# Side-chain substitutions in a minibinder against an ArsR/SmtB regulator

The starting design was an 83-residue minibinder that laid two helices against a largely helical surface of its target, an ArsR/SmtB family metalloregulatory transcription factor from Eubacteriales.

Target sequence: MKTFFALPVNLTNMSILFKALGDETRLGILWMLMNEDLCVGDLADRMSMSKSSISHQLRVLRSVQLVKRRRAGKKIFYAIKDEKQRAFLINIYGSQIEINQIVSSGEGCTSDY

Starting binder sequence: MSLSERFARRGRRTARKAAPPGSRPRRRLLLFAYNAGFLVEMAEELGDRELAEELFEGKRRVFRILARQVKEKLEALAAAESQ

Predicted complex (target, then binder):
Amino acid sequence: MKTFFALPVNLTNMSILFKALGDETRLGILWMLMNEDLCVGDLADRMSMSKSSISHQLRVLRSVQLVKRRRAGKKIFYAIKDEKQRAFLINIYGSQIEINQIVSSGEGCTSDY
Amino acid sequence: MSLSERFARRGRRTARKAAPPGSRPRRRLLLFAYNAGFLVEMAEELGDRELAEELFEGKRRVFRILARQVKEKLEALAAAESQ
């Protein structure tokens, strides 16, 4: 009796989310969007992929409510959908976040004391 | 052995190969593997084998990508430090 049904977890929604996340291209796109809102062209350039391929992947991510579009002038930017999705993704990328902190700490190695 | 137990065991092995003992990235990978097993266990306890398999495969795919990226980044850092 270690586990009860007290969790408000929708397992079907979690399965859908992990299916969308189980792709290296989509994980890469989401990682970039965690750090900065980007348009299709920027993502295509950074990932060395065609705009059409990136657009397809973004459509998948939008369909599972992980990203949103916002218009800024003539450009359309993609962003993480909201703070709930951002919090979920922080947990997914925990190891990557820790790696970035190691890199930053190593570069900021202090000589005091 | 259940799907949740199989995921946890393989996840521990993979995390150990990806990062050194006591490191924060290794700890996060181990936590991911443990939490992934918990979701699979919940689906198994509900008797929904199809959902349990979908969760298993989905989380396994994500975990393998993340573990490989952690290993590659740490290896690059080690190479740069030896310069």

All structures and binding changes described here were predicted by computation, and none was checked by experiment.

On the binder's first helix, Arg24, Pro25, Arg28, Leu29 and Phe32 lay along the target stretch from Ile92 to Ile102, while Leu39 and Met42 met target Leu11. The second helix, from Leu51 to Arg68, crossed the target region from Leu11 to Leu27, and its later turns reached target Gln96 and Ile99. Each variant was made from the best design so far, called the baseline, and compared with it.

## 1. Arg27Gly

The sequence containing Arg27Gly was predicted to bind far more loosely. Arg27, in the binder's first helix, had no lasting target contact, yet the variant could not be placed reliably. Glycine makes a backbone more flexible and may have weakened the helix that presented the neighboring interface residues.

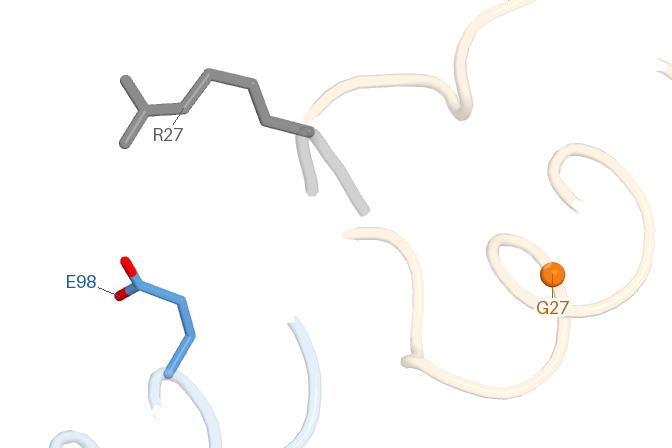
Arg27Gly overlaid on the baseline pose, with the old side chain in gray, the new residue in orange and target Glu98 in blue. Throughout, dashed lines are the polar contacts of just the one model drawn; the text goes by what most predictions agree on, which may be fewer bonds.

## 2. Met42Gln

The predicted effect of Met42Gln on binding was favorable, and this variant became the baseline. Both side chains rested against target Leu11 from the binder's first helix, so the contacts did not explain the gain. Glutamine has similar reach and flexibility to methionine, and its polar tip may have better suited a partly exposed site.

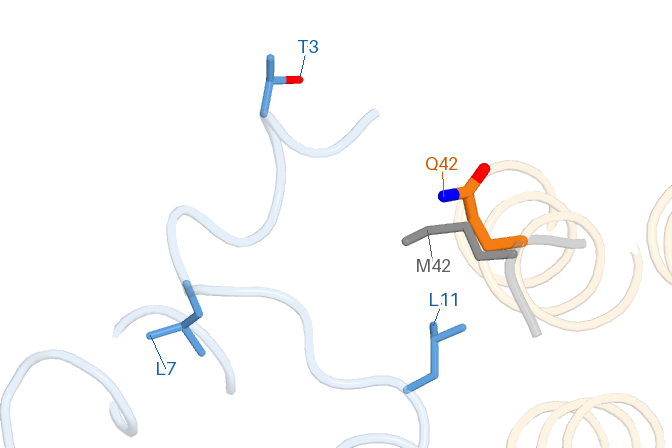
Met42Gln beside target Thr3, Leu7 and Leu11.

## 3. Arg68Tyr

Set against Arg68Tyr, the baseline held a large advantage in predicted binding. Arg68, on the binder's second helix, had formed a salt bridge with target Glu24, whereas the variant found no dependable pose. Either the lost charge or the rigid, bulky ring could have been responsible.

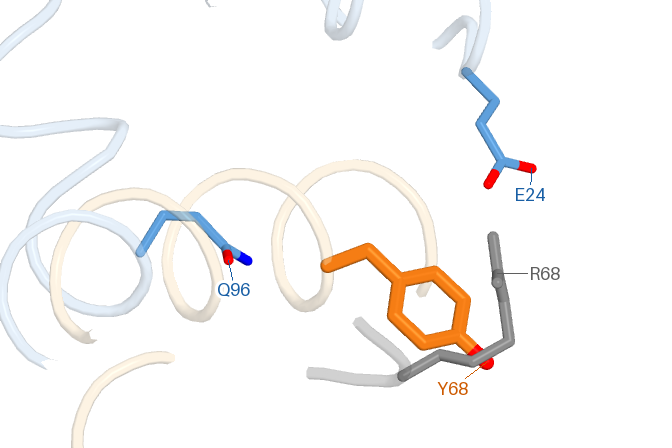
Arg68Tyr overlaid on the baseline pose, near target Glu24 and Gln96.

## 4. Arg68Asn

Arg68Asn left the modeled complex about as stable as before and was not adopted. Asparagine gave up the bridge to target Glu24 and found no regular partner, while binder Pro20 gained a contact with target Cys109. The bridge therefore seemed dispensable, suggesting that tyrosine's bulk or shape had been the greater problem.

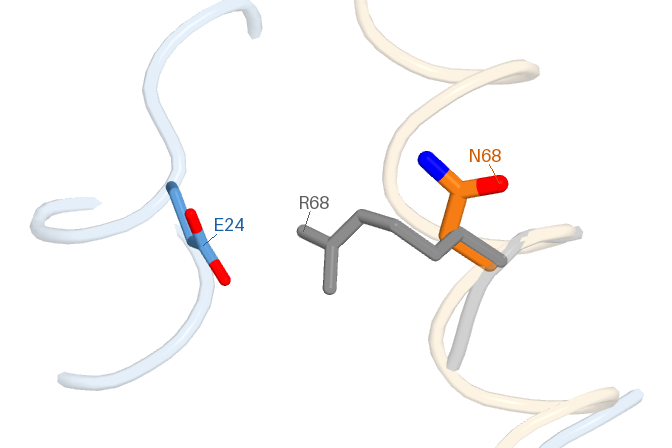
Arg68Asn beside target Glu24.

## 5. Arg28Phe

Following Arg28Phe, the binder was expected to bind less tightly, so arginine stayed. This first-helix residue had lain against target Gly94, Ser95 and Glu98. Phenylalanine kept Gly94 and Ser95 but traded Glu98 for Asn91. A flexible, positive side chain probably suited the acidic neighborhood better than an aromatic ring.

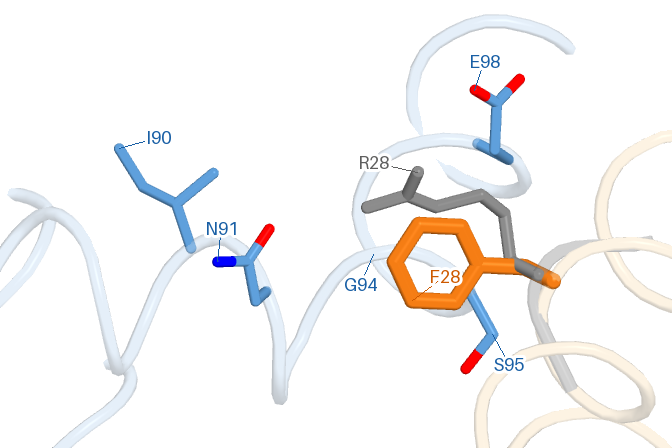
Arg28Phe with target Asn91, Gly94, Ser95 and Glu98.

## 6. Asn35Thr

The sequence containing Asn35Thr bound far more loosely in the prediction. Binder Asn35 had no persistent target contact in the baseline, and the variant had no clear placement, so contacts offered no explanation. Threonine branches close to the backbone and may have disturbed packing around the first helix.

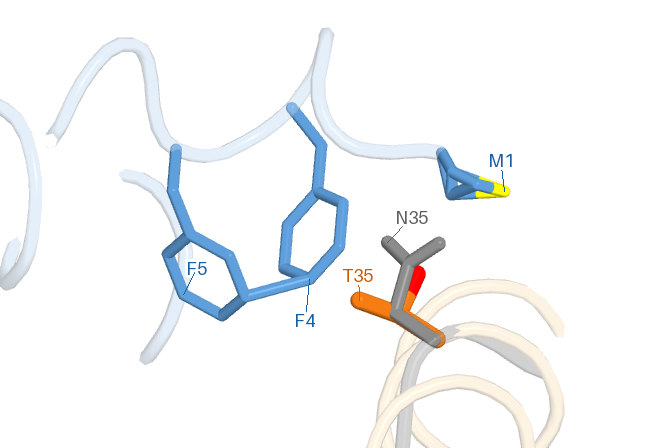
Asn35Thr overlaid on the baseline pose, near target Met1, Phe4 and Phe5.

## 7. Glu54Tyr

The computed effect of Glu54Tyr on binding was strongly unfavorable. Glu54, on the binder's second helix, had lain against target Lys19 and formed a salt bridge with it. No convincing complex emerged with tyrosine, plausibly because a large neutral ring had replaced the charge that complemented the lysine.

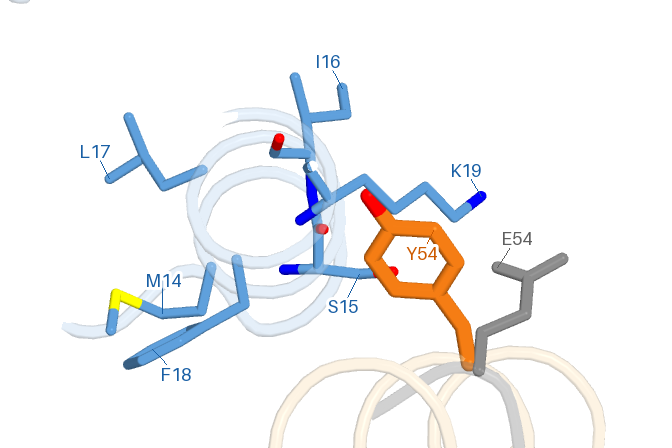
Glu54Tyr overlaid on the baseline pose, alongside target Met14 through Lys19.

## 8. Gln42His

Between Gln42His and the baseline, predicted binding favored the baseline by a wide margin. Binder Gln42 had touched target Leu11, but the histidine variant could not be positioned with confidence. Polarity alone was apparently insufficient here: methionine and glutamine are both flexible chains, and a stiff ring may not have fitted the same space.

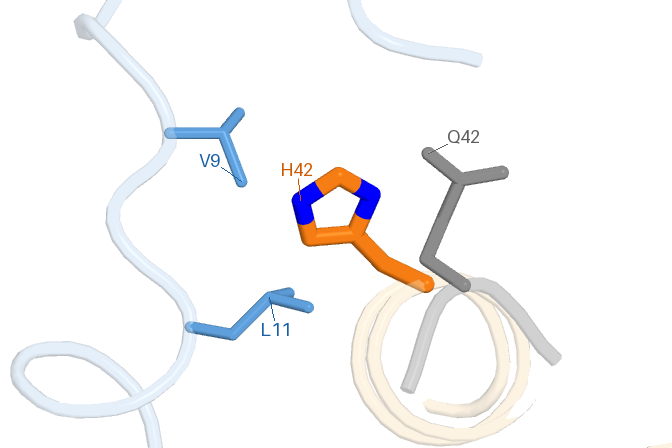
Gln42His overlaid on the baseline pose, near target Val9 and Leu11.

## 9. Val62Arg

Val62Arg greatly destabilized the modeled complex. Val62, in the middle of the binder's second helix, had nestled against target Phe18 and Leu21, and arginine left no well-defined binding arrangement. A long, charged side chain was probably hard to accommodate on a hydrophobic patch suited to a compact one.

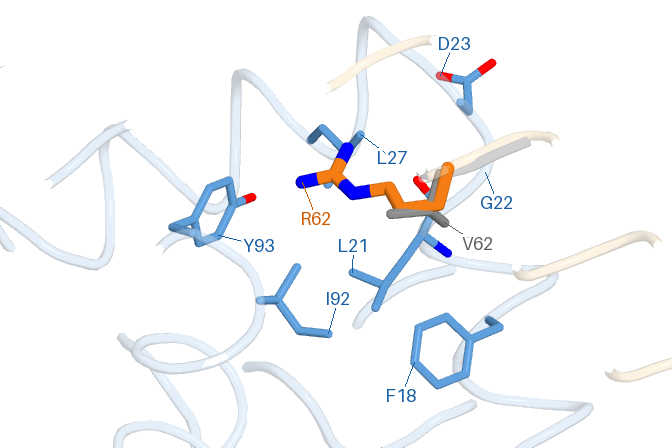
Val62Arg overlaid on the baseline pose, among target Phe18, Leu21, Leu27 and Ile92.

## 10. Ile65Leu

Following Ile65Leu, the binder was predicted to hold the target far less tightly. Ile65, on its second helix, had fitted against target Asp23, Glu24 and Leu27, while the variant's position was uncertain. These side chains are equal in size and differ in where they branch, so shape appeared to matter beyond hydrophobicity.

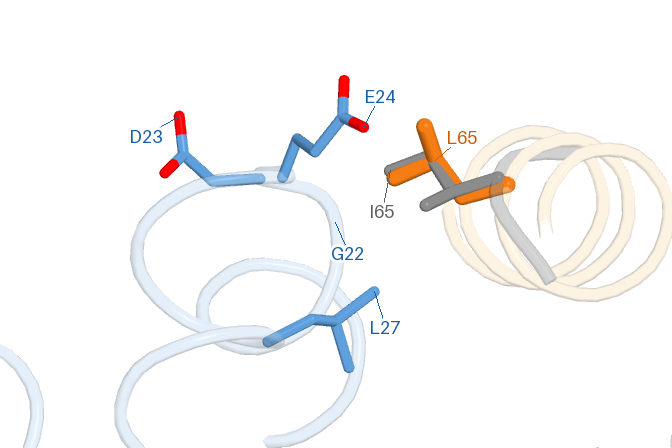
Ile65Leu overlaid on the baseline pose, near target Gly22, Asp23, Glu24 and Leu27.

## 11. Phe38Glu

The sequence containing Phe38Glu was predicted to bind far more tightly and became the baseline, with Met42Gln retained. Phe38, on the binder's first helix, had touched target Met1, whereas glutamate had no consistent target partner. The pose shifted, bringing binder Pro25 against target Ser95, binder Leu31 against target Phe4, and binder Phe32 against target Phe5.

The benefit thus seemed indirect. Replacing the ring with a water-loving side chain may have let the helix settle against the aromatic residues near the target's amino terminus.

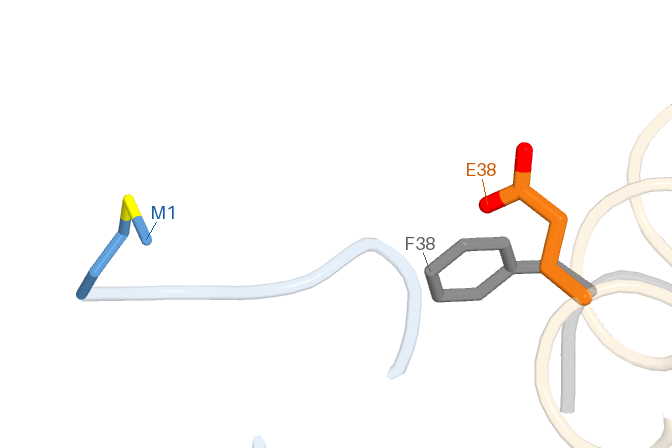
Phe38Glu beside target Met1.

## 12. Arg68Tyr

On the new baseline, the predicted effect of Arg68Tyr was again strongly unfavorable. Binder Arg68 had kept its salt bridge with target Glu24, and tyrosine again yielded no trustworthy pose. Since asparagine had been tolerated earlier, the ring remained a likelier cause than the missing charge.

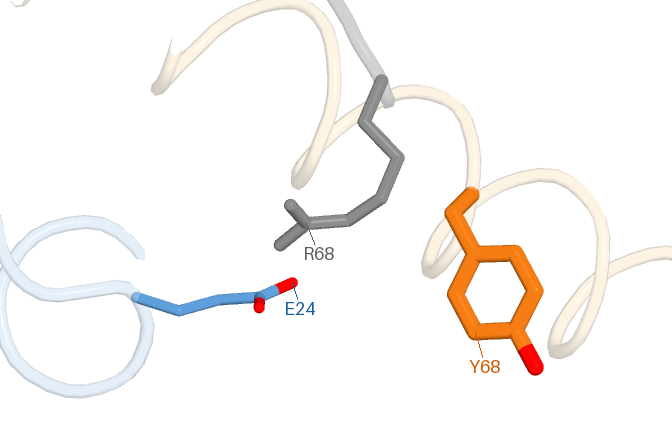
Arg68Tyr overlaid on the baseline pose, near target Glu24.

## 13. Gly37Ala

Compared with Gly37Ala, the baseline was far ahead in computed binding. Neither residue maintained a target contact from this first-helix position, but the binder moved and its Phe32 lost contact with target Phe5. Alanine usually favors helices, so its added methyl group may instead have crowded the binder's own packing.

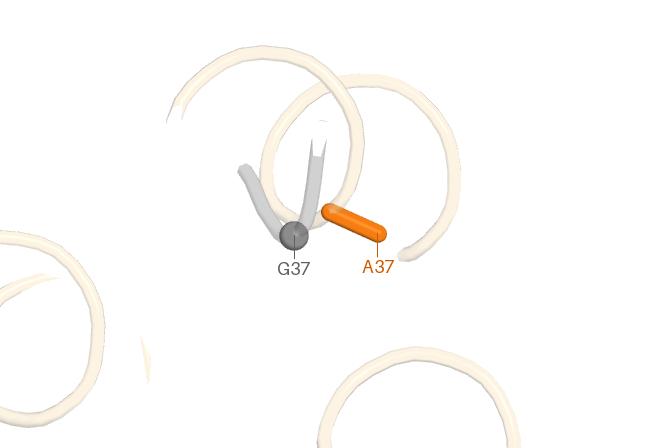
Gly37Ala, with no target residue near enough to be drawn.

## 14. Lys59Met

Lys59Met left the predicted stability of the complex essentially unchanged, and lysine was kept. Both residues leaned on target Phe18 from the second helix, suggesting that the hydrocarbon stem mattered more than the charge. Elsewhere, binder Val62 and Leu66 gained contacts with target Leu27 and Tyr93, respectively, while binder Pro25, Ala36 and Leu39 lost theirs with target Ser95, Phe18 and Leu11. These changes may have offset one another.

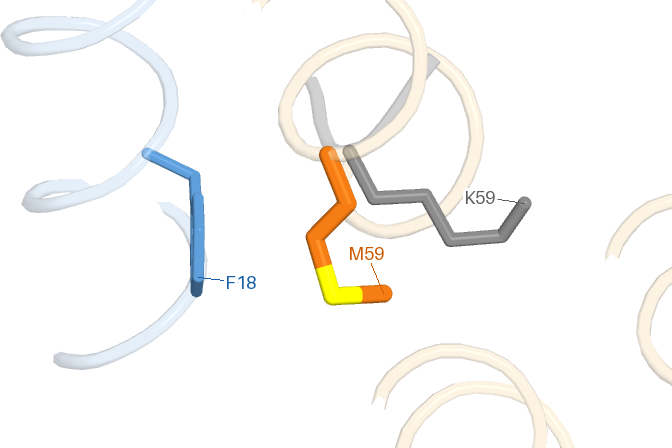
Lys59Met beside target Phe18.

## 15. Leu51Asp

After Leu51Asp, binding was expected to be much weaker. Leu51, early in the binder's second helix, had made a hydrophobic contact with target Leu11, and the variant lacked a credible pose. Short, charged aspartate was probably a poor cover for that nonpolar surface.

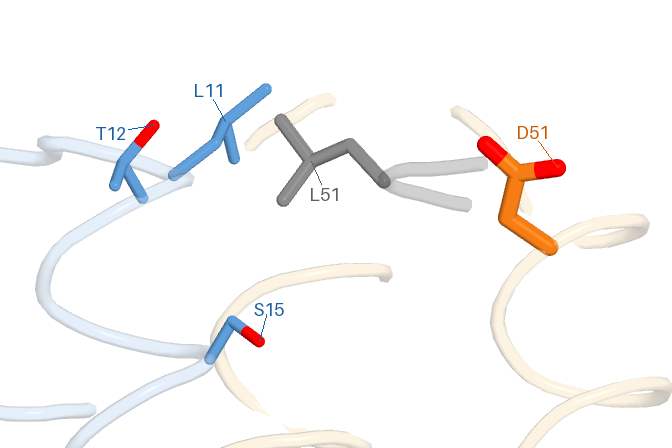
Leu51Asp overlaid on the baseline pose, near target Leu11, Thr12 and Ser15.

## 16. Val70Thr

The sequence containing Val70Thr was modeled as binding far more loosely. Val70, late in the binder's second helix, had sat against target Ile99, but the variant could not be located reliably on the target. Threonine nearly preserves valine's shape while exchanging a methyl for a hydroxyl, which pointed to a need for nonpolar character.

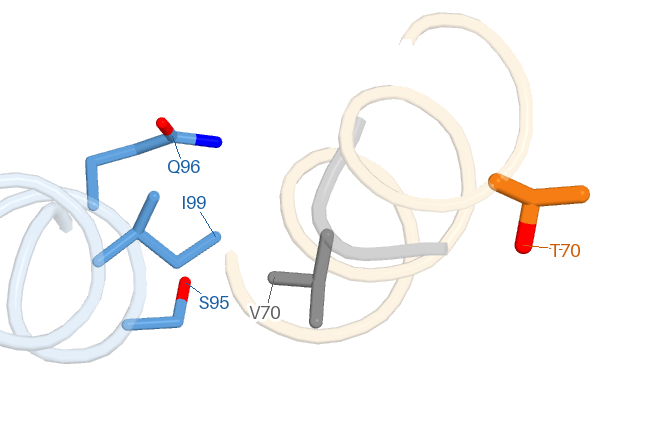
Val70Thr overlaid on the baseline pose, near target Ser95, Gln96 and Ile99.

## 17. Leu55Met

The computed effect of Leu55Met on binding was highly unfavorable. From the second helix, binder Leu55 had fitted among target Leu11, Met14, Ser15 and Phe18. With methionine, the arrangement of the complex was uncertain. Although also hydrophobic, its longer, unbranched chain may have filled this site less snugly.

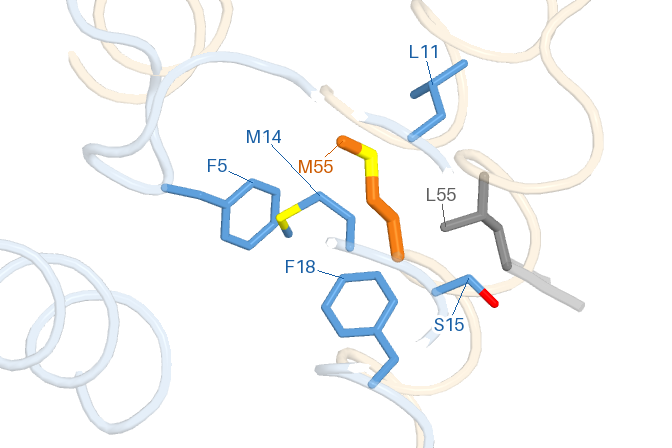
Leu55Met overlaid on the baseline pose, among target Phe5, Leu11, Met14, Ser15 and Phe18.

## 18. Leu66Val

Leu66Val severely destabilized the predicted complex. Leu66, on the binder's second helix, had pressed against target Ile92, whereas valine only grazed target Leu27, Ile92 and Gln96. The pose shifted, and hydrogen bonds formed between the backbone of binder Pro25 and target Ser95, and between binder Arg28 and the backbone of target Ile90. However, the packing gained with Phe38Glu disappeared. Valine was probably too short to keep the binder seated as before.

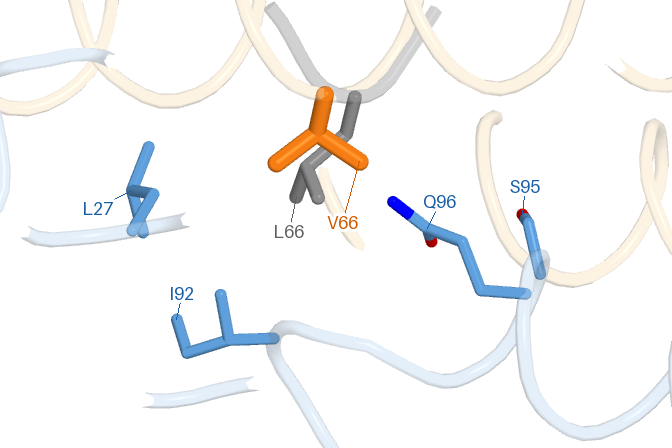
Leu66Val with target Leu27, Ile92, Ser95 and Gln96.

## The final design and what the target favors

The best design carried Met42Gln and Phe38Glu. It was predicted to bind far better than the starting design, and its interface was modeled with confidence.

Final binder sequence: MSLSERFARRGRRTARKAAPPGSRPRRRLLLFAYNAGELVEQAEELGDRELAEELFEGKRRVFRILARQVKEKLEALAAAESQ

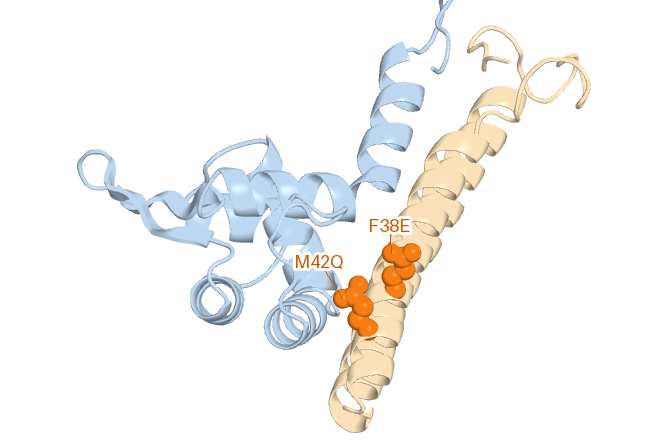
The final complex, with the target in pale blue, the binder in pale orange, and the Met42Gln and Phe38Glu side chains as orange spheres.

The predictions favored a closely fitted hydrophobic face on the binder's second helix: Leu51 and Leu55 around target Leu11, Val62 against target Phe18 and Leu21, Ile65 beside target Leu27, Leu66 on target Ile92, and Val70 on target Ile99. On the first helix, the best pose also set Leu31 and Phe32 against target Phe4 and Phe5.

Around this face, they favored binder Glu54 opposite target Lys19, binder Arg28 near target Glu98, a flexible glutamine at binder position 42, and glutamate over phenylalanine at 38. Binder position 59 accepted lysine or methionine, and 68 accepted arginine or asparagine.

The predictions argued against charged or polar groups at binder positions 51, 62 and 70, rings at 28, 42, 54 and 68, and even modest reshaping at 55, 65 and 66. They also favored keeping binder Arg27, Asn35 and Gly37, where substitutions were costly even though the original residues had no sustained target contact when changed.